A methionine of the target, a CopY family transcriptional regulator from Acidobacteriota, lay against both helices of the 73-residue starting minibinder. All structures and effects described here were computed by a prediction model, not measured, and real binding may differ.

Target sequence: MIRFLKNSIARPSQVAPQLTLGRLEFDLMQILWSRGESNVRDVVQQLKRPLAYTTVMTTLDRLHKKGLLNRRMPDRAFLYSARLSSQEWGRQRAENMLVAFLAGSHPSRELLLSSFLDAVGEHDAVLLDELEKKIRRKRRELLRRGRS

Starting binder: MSRKERLKLILFSLFSKMEAIFAKEIVEETEEALEEGEITEEEAEEIKEFKLFNLGMQATMGYQYLANLVDAQ

Folding the sequences together gives this model.
């Protein structure tokens, strides 16, 4: 039976679905983010696990087909590099999680917002005032564009 | 505690809460599919492990990105 729900965090439909990674895929991304452009042998040597060269090569090729790596062959071996920096990847992850809560009527949205505002008020009362001002500004902007 | 540290605590709390909520949903949806006979027990464990790993990775990297922005200001 192969009904694996590999890309089903509540509301991911509006973001790139191929950004879901297995454990080995993530480990390889971390190596490439740390080392930069690398060949398969270098990646195998950096892994803390004894995996076959062909397993690592196949996984790097899969990441390339997912659009997460650049690949070039300046000589006799492929060189792989990450297309997005770890910072750019992190930005997309933060956005994906926040959008999953804010899009539609997620049942826990009110609980999350209440908890967030409580944490803001407890830790930084000035931020609470700044948030109020930003909300008022955004509402005026949306009304001007006809989006109430 | 500095303002930057307070902001990072707020962000950490937010991402931790989001992770907890999504983790509960993943478990509940998977257990429901198991109870309905749509998946086997082995499949249920594999699905939970995969989805919870991805959730944790997303929450950690998302928080780190925002924490780095706070530190840069």
């Amino acid at each position: 039976m192969i009904r694996f729900l590999k890309n089903s965090i509540a509301r991911p439909s509006q973001v790139a679905p191929q950004l879901t990674l297995g454990r080995l895929e993530f480990d390889l991304m971390q190596i490439l983010w740390s080392r930069g452009e690398s060949n398969v042998r270098d990646v195998v040597q950096q892994l803390k696990r004894p995996l076959a060269y062909t397993t690592v090569m196949t996984t790097l090729d899969r990441l390339h087909k997912k659009g997460l790596l650049n690949r070039r062959m300046p000589d006799r071996a492929f060189l792989y590099s990450a297309r997005l920096s770890s910072q750019e990847w992190g930005r997309q992850r933060a956005e994906n999680m926040l959008v999953a809560f804010l899009a539609g009527s997620h049942p826990s949205r009110e609980l999350l917002l209440s908890s967030f505002l409580d944490a803001v008020g407890e830790h930084d009362a000035v931020l609470l005032d700044e948030l109020e001002k930003k909300i008022r500004r955004k509402r005026r902007e949306l009304l001007r564009r006809g989006r109430s | 505690m500095s303002r930057k540290e307070r902001l990072k605590l707020i962000l950490f709390s937010l991402f931790s809460k989001m992770e907890a909520i999504f983790a509960k949903e993943i478990v509940e949806e998977t257990e429901e599919a198991l109870e309905e006979g749509e998946i086997t027990e082995e499949e249920a464990e594999e699905i939970k492990e995969f989805k919870l790993f991805n959730l944790g990775m997303q929450a950690t990297m998302g928080y780190q990105y925002l924490a780095n922005l706070v530190d840069a200001q």

Each round altered the reference, meaning the best binder up to that point.

## Round 1

With Phe50Leu, Met57Ile and Leu66Tyr, the modelled interface improved, and this design became the reference. Each position kept its target partners: Thr20 for Leu50, Phe26 and Trp89 for Ile57, and Ala94 for Tyr66. Binder Met61 gained target Ser86, while binder Tyr65 lost Gly90. These small shifts did not explain the gain.

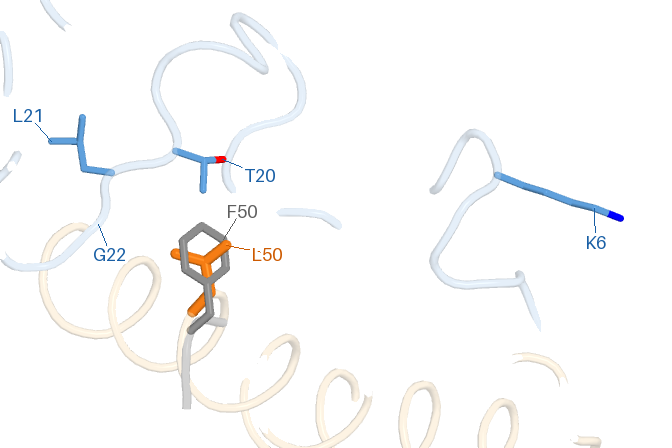
Phe50Leu, with the old side chain gray, the new one orange, and target residues including Thr20 and Leu21 blue. Only one of the repeated predictions is pictured each time, with dashes for its possible hydrogen bonds; some don't hold up in repeat predictions, and the text doesn't count them.

## Round 2

Met18Leu, Thr30Ile and Tyr65His left predicted affinity essentially unchanged, so the reference stood. Leu18 kept target Phe101 and Leu112 but lost Met97 and Leu98, His65 retained only target Arg91, and position 30 still made no lasting contact. Gains elsewhere, including a salt bridge from binder Glu25 to target Arg11, may have compensated.

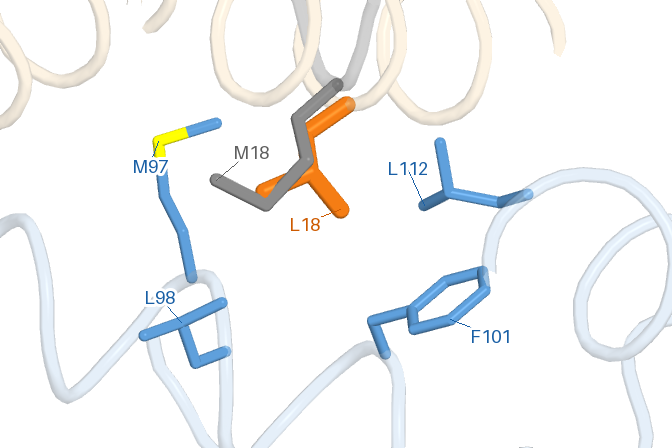
Met18Leu beside target Met97, Leu98, Phe101 and Leu112.

## Round 3

Leu7Ile, Ser13Asp and Met61Phe were predicted to improve binding and were carried forward. Binder positions 7 and 13 had little contact before or after. Phe61 kept target Phe26, Trp33 and Trp89 and exchanged Ser86 for Gly90. A ring plausibly suited this aromatic cluster, although its effect was not isolated. Binder Glu25 also moved from target His106 to Arg11, and binder Ile26 settled against target Pro12 and Ser13.

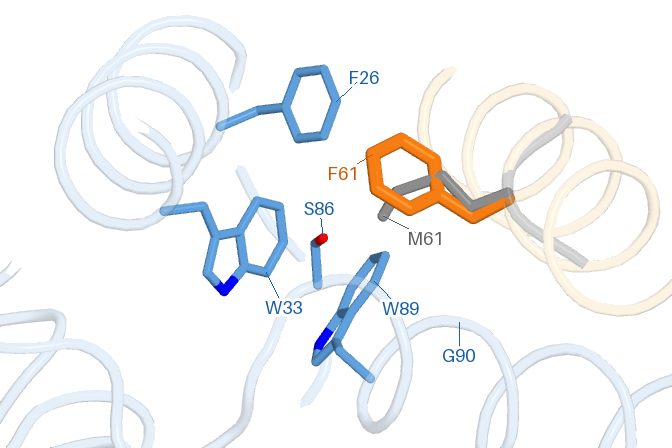
Met61Phe beside target Phe26, Trp33 and Trp89.

## Round 4

Predicted affinity fell with Arg3Tyr, Arg6Lys and Leu14Tyr, which were discarded. Tyr3 lost the salt bridges to target Asp124 and Glu130, and Lys6 lost the hydrogen bond to the backbone of target His123. Tyr14 traded target Phe116 for Leu98. Losing the arginines' polar contacts was a likely cost.

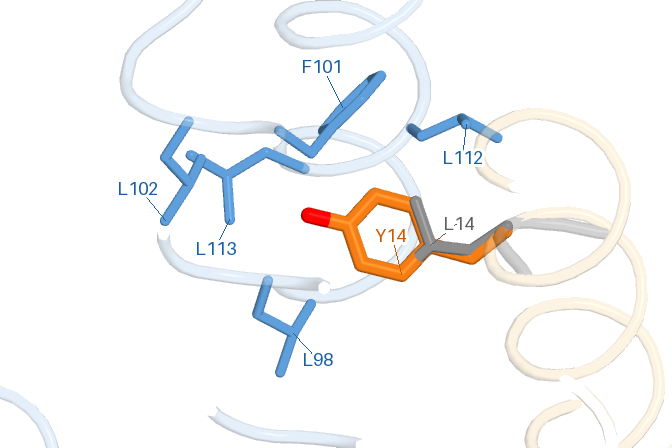
Leu14Tyr near target Leu98 and Leu112, with the old binder overlaid on the new pose.

## Round 5

Arg6Leu, Phe53His and Asn54Asp made the modelled interface deteriorate sharply, and the reference stayed. Leu6 still touched target His123 but formed no hydrogen bond. His53 kept target Arg23 and lost Phe26, suggesting weaker aromatic packing. Asp54 retained the hydrogen bond to the backbone of target Leu21, though a charge there may have been costly to bury.

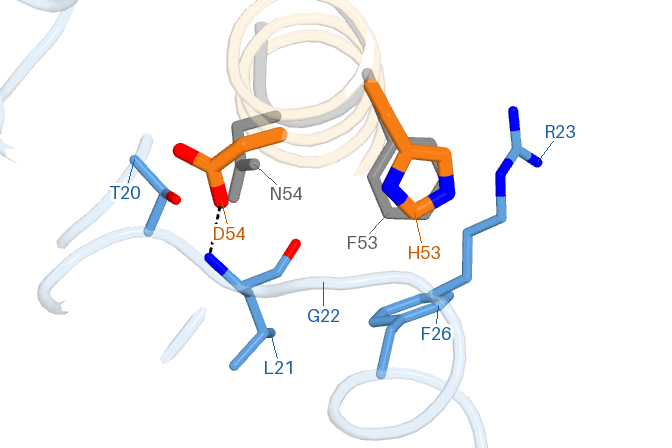
Phe53His and Asn54Asp beside target Thr20, Leu21, Arg23 and Phe26.

## Round 6

Met18Val, Leu50Asn and Phe53Tyr were predicted to impair binding severely and were dropped. The shorter Val18 reached target Met97 but no longer Leu98 or Phe101. Polar Asn50 left target Thr20, and Tyr53, like histidine before it, lost target Phe26. Reduced nonpolar packing on both binder helices probably contributed.

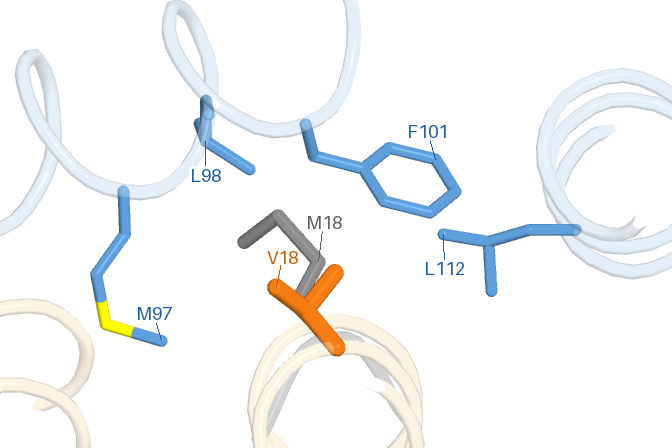
Met18Val beside target Met97, Leu98 and Phe101.

## Round 7

After Phe15His, Glu19Val and Glu25Gln, predicted affinity fell steeply, and none was kept. His15 lost target Ala94, while Val19 drew closer to target Met97. Neutral Gln25 replaced the salt bridge to target Arg11 with a hydrogen bond to Ser108. Binder Phe22 and Ile26 both lost target Pro12, suggesting a looser hold on that loop.

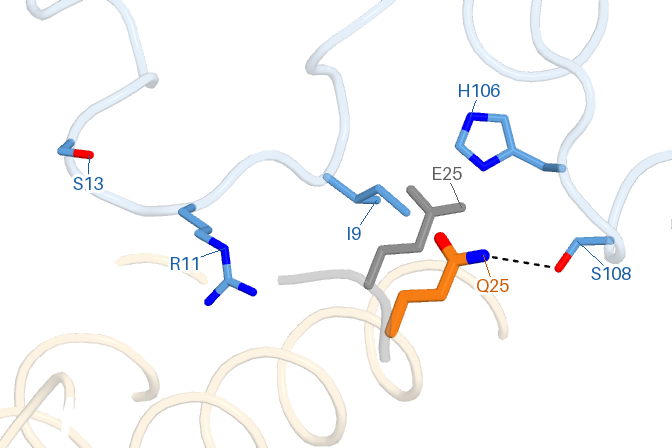
Glu25Gln near target Arg11, His106 and Ser108.

## Round 8

The modelled interface deteriorated with Arg3Gln, Leu14Val and Glu29Asp, leaving the reference in place. Gln3 hydrogen-bonded to target Asp124 but could form no salt bridges. Val14 only grazed target Leu112 and Phe116, and Asp29 lost the hydrogen bond to target Ser13. Each replacement shortened a side chain, so reach may have mattered alongside charge.

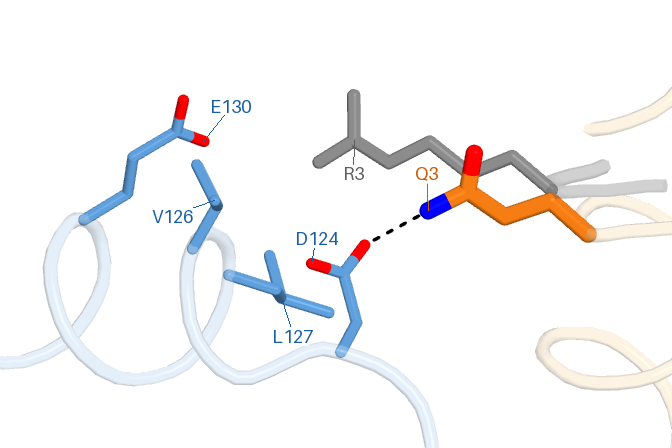
Arg3Gln near target Asp124 and Glu130.

## Round 9

Glu29Leu, Leu50Ala and Ile57Val lowered predicted affinity and were set aside. Leucine at position 29 could not hydrogen-bond to target Ser13, and Ala50 fell short of target Thr20. Val57 preserved the contacts with target Phe26 and Trp89, making the other two replacements the likelier causes.

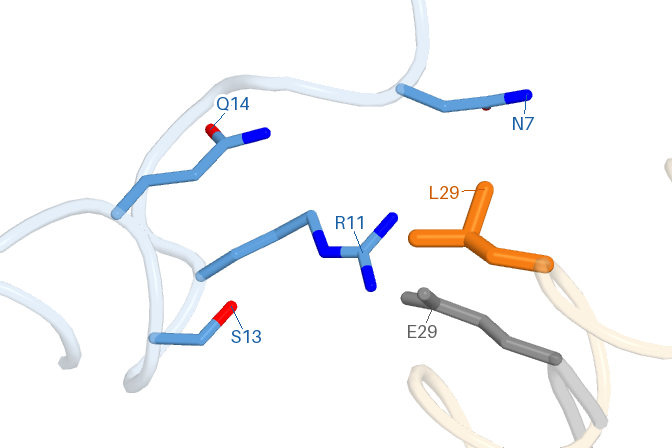
Glu29Leu near target Arg11, Ser13 and Gln14.

## Round 10

Lys17Asn, Glu25Trp and Tyr65Thr brought a large fall in predicted affinity and were rejected. Asn17 had only a marginal hold on target Leu112. Trp25 rested on target His106 instead of pairing with Arg11, and neighbouring binder residues lost contacts with target Pro12 and Ser13. A new hydrogen bond from Thr65 to the backbone of target Gly90 apparently did not offset this.

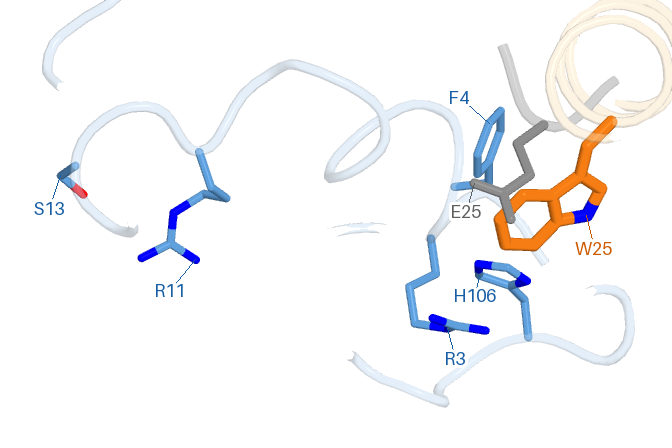
Glu25Trp near target Arg11, Ser13 and His106.

## Round 11

With Phe22Ile, Gln58Leu and Tyr66Ile, the modelled interface deteriorated greatly, so the reference remained. Binder Phe22 had spanned target Pro12, Met97, Ala100 and Phe101, whereas isoleucine merely brushed Met97 and His106. Leu58 kept its packing but lost hydrogen bonds to target Asn96 and the Arg93 backbone. Ile66 lost target Ala94 and Leu98. The isoleucines seemed unable to cover what the rings had.

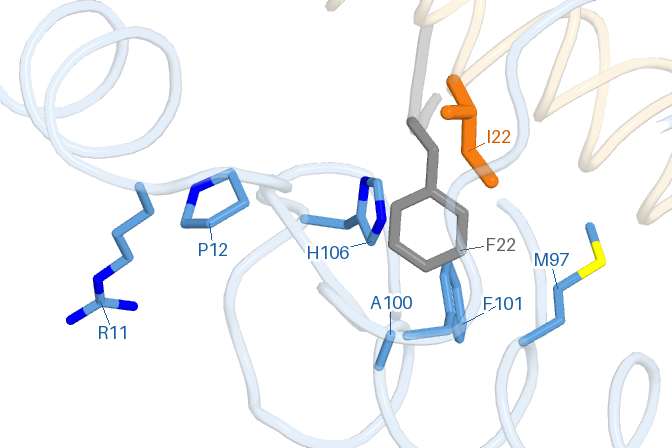
Phe22Ile beside target Pro12, Met97, Ala100 and Phe101.

## Round 12

Ile21Leu, Lys51His and Phe53Asp were predicted to impair binding greatly and were not retained. Leu21 shifted from target Leu112 to Phe101, and His51 left target Ser13 for Phe4 and Leu5. Asp53 formed a salt bridge with target Arg23 but gave up the ring's packing against Arg23 and Phe26, probably a poor exchange.

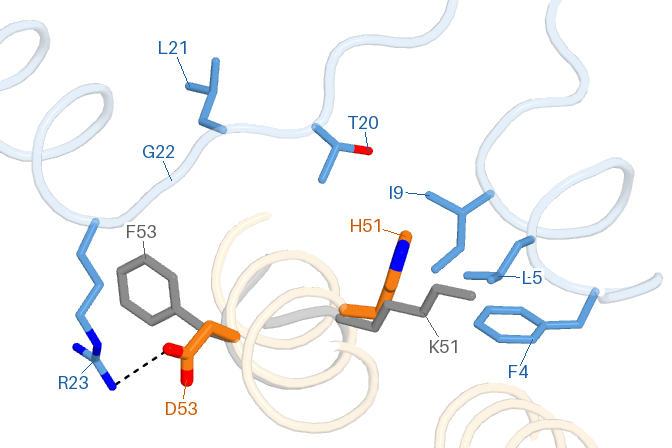
Lys51His and Phe53Asp near target Phe4, Leu5 and Arg23.

## Round 13

Predicted affinity dropped sharply with Ile10Val, Glu25Tyr and Asn54Asp, and the reference held. Val10 kept all its target partners. Tyr25 hydrogen-bonded to target His106 and Ser108 instead of pairing with Arg11, while binder Ile26 and Glu29 released the nearby loop. Asp54 again kept its hydrogen bond but lost packing against target Leu21. Either of the latter two replacements could have been responsible.

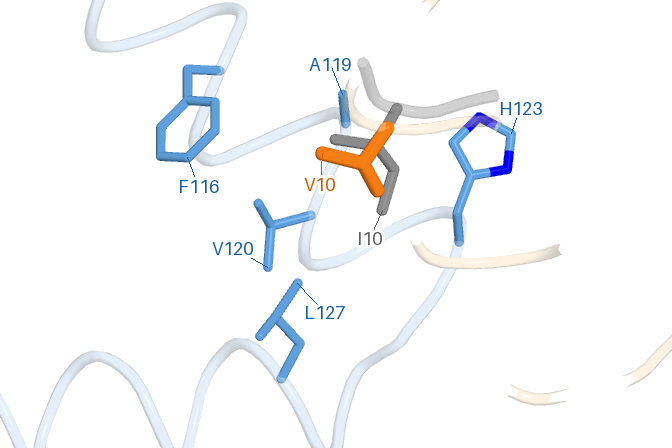
Ile10Val beside target Phe116, Ala119, Val120 and His123.

## Round 14

Arg3Ile, Lys51Leu and Tyr65Thr caused a large deterioration of the modelled interface and were discarded. Ile3 lost the salt bridges to target Asp124 and Glu130. Leu51 touched target Leu5 in place of hydrogen-bonding to the Ser13 backbone, while Thr65 stayed on target Arg91. Removing polar anchors at two separate sites was a plausible cause.

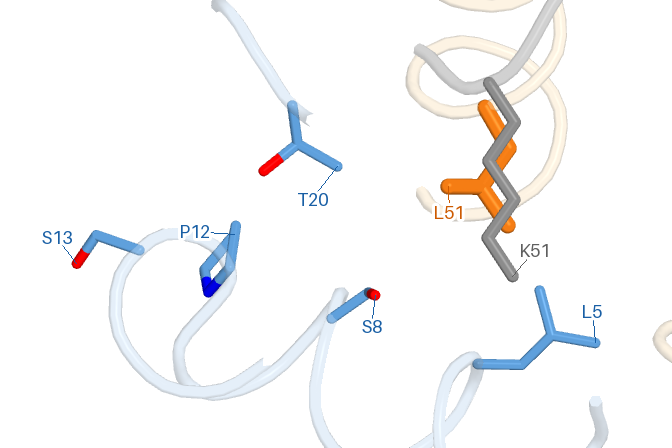
Lys51Leu near target Leu5, Pro12 and Ser13.

## Round 15

Glu19Tyr, Phe22Met and Glu25Gln were predicted to impair binding and went no further. Position 19 remained at the fringe of target Met97. Flexible Met22 only skimmed target Met97, Ala100 and Phe101, and Gln25 lost target Arg11 without finding another partner. This again suggested a preference for a ring at 22 and an acid at 25.

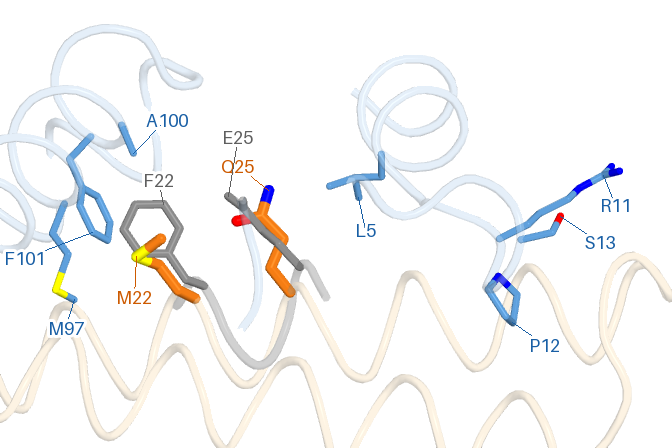
Phe22Met and Glu25Gln near target Arg11, Pro12, Met97 and Phe101.

## Round 16

With Ile26Lys, Lys51Ser and Phe61Val, predicted affinity fell, and the reference was kept. Lys26 and Ser51 both lost contact with the target loop around Ser13. Val61 retained target Trp89 and Gly90 and gained Arg93, but lost Phe26 and Trp33, presumably being too small to span the aromatic cluster.

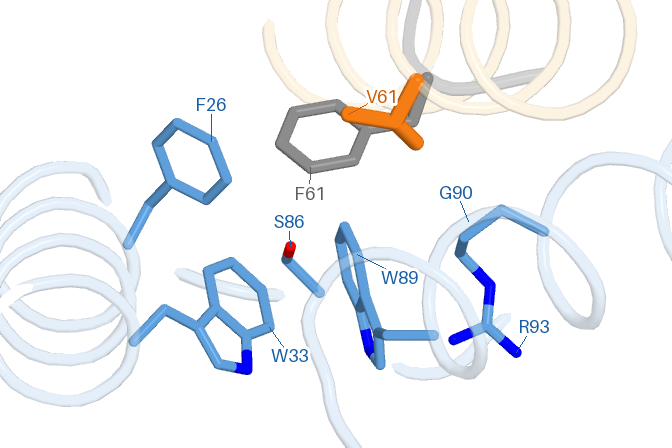
Phe61Val beside target Phe26, Trp33, Trp89 and Arg93.

## What the predictions favored

The best design came from round 3 and carried Leu7Ile, Ser13Asp, Phe50Leu, Met57Ile, Met61Phe and Leu66Tyr. Its interface was modelled with confidence and was greatly improved over the start.

Final binder: MSRKERIKLILFDLFSKMEAIFAKEIVEETEEALEEGEITEEEAEEIKELKLFNLGIQATFGYQYYANLVDAQ

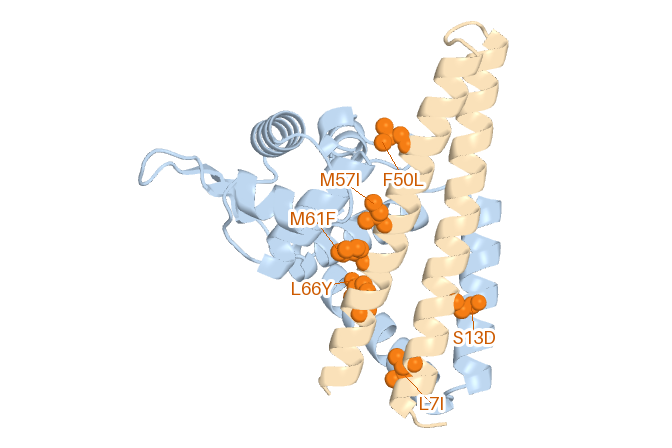
The final complex, with the target pale blue, the binder pale orange and side chains that differ from the start as orange spheres.

Because replacements were always grouped, preferences at single positions remain inferences. On the binder's first helix, the predictions favored substantial nonpolar side chains at 10, 14, 15, 18 and 22, covering the target surface around Met97, Phe101 and Phe116. On the second, they favored Phe53, Ile57 and Phe61 against the target's Phe26, Trp33 and Trp89 cluster, with Leu50 on target Thr20 and Tyr66 on target Ala94 and Leu98.

Around this core, they favored matched polar partners: binder Arg3 for target Asp124 and Glu130, binder Arg6 for target His123, binder Glu25 for target Arg11, and binder Glu29 and Lys51 for target Ser13. Neutral amides at binder positions 54 and 58 supplied hydrogen bonds to the target backbone. The predictions argued against shrinking core side chains, making position 53 more polar, or removing the charged anchors, even when new contacts appeared in exchange.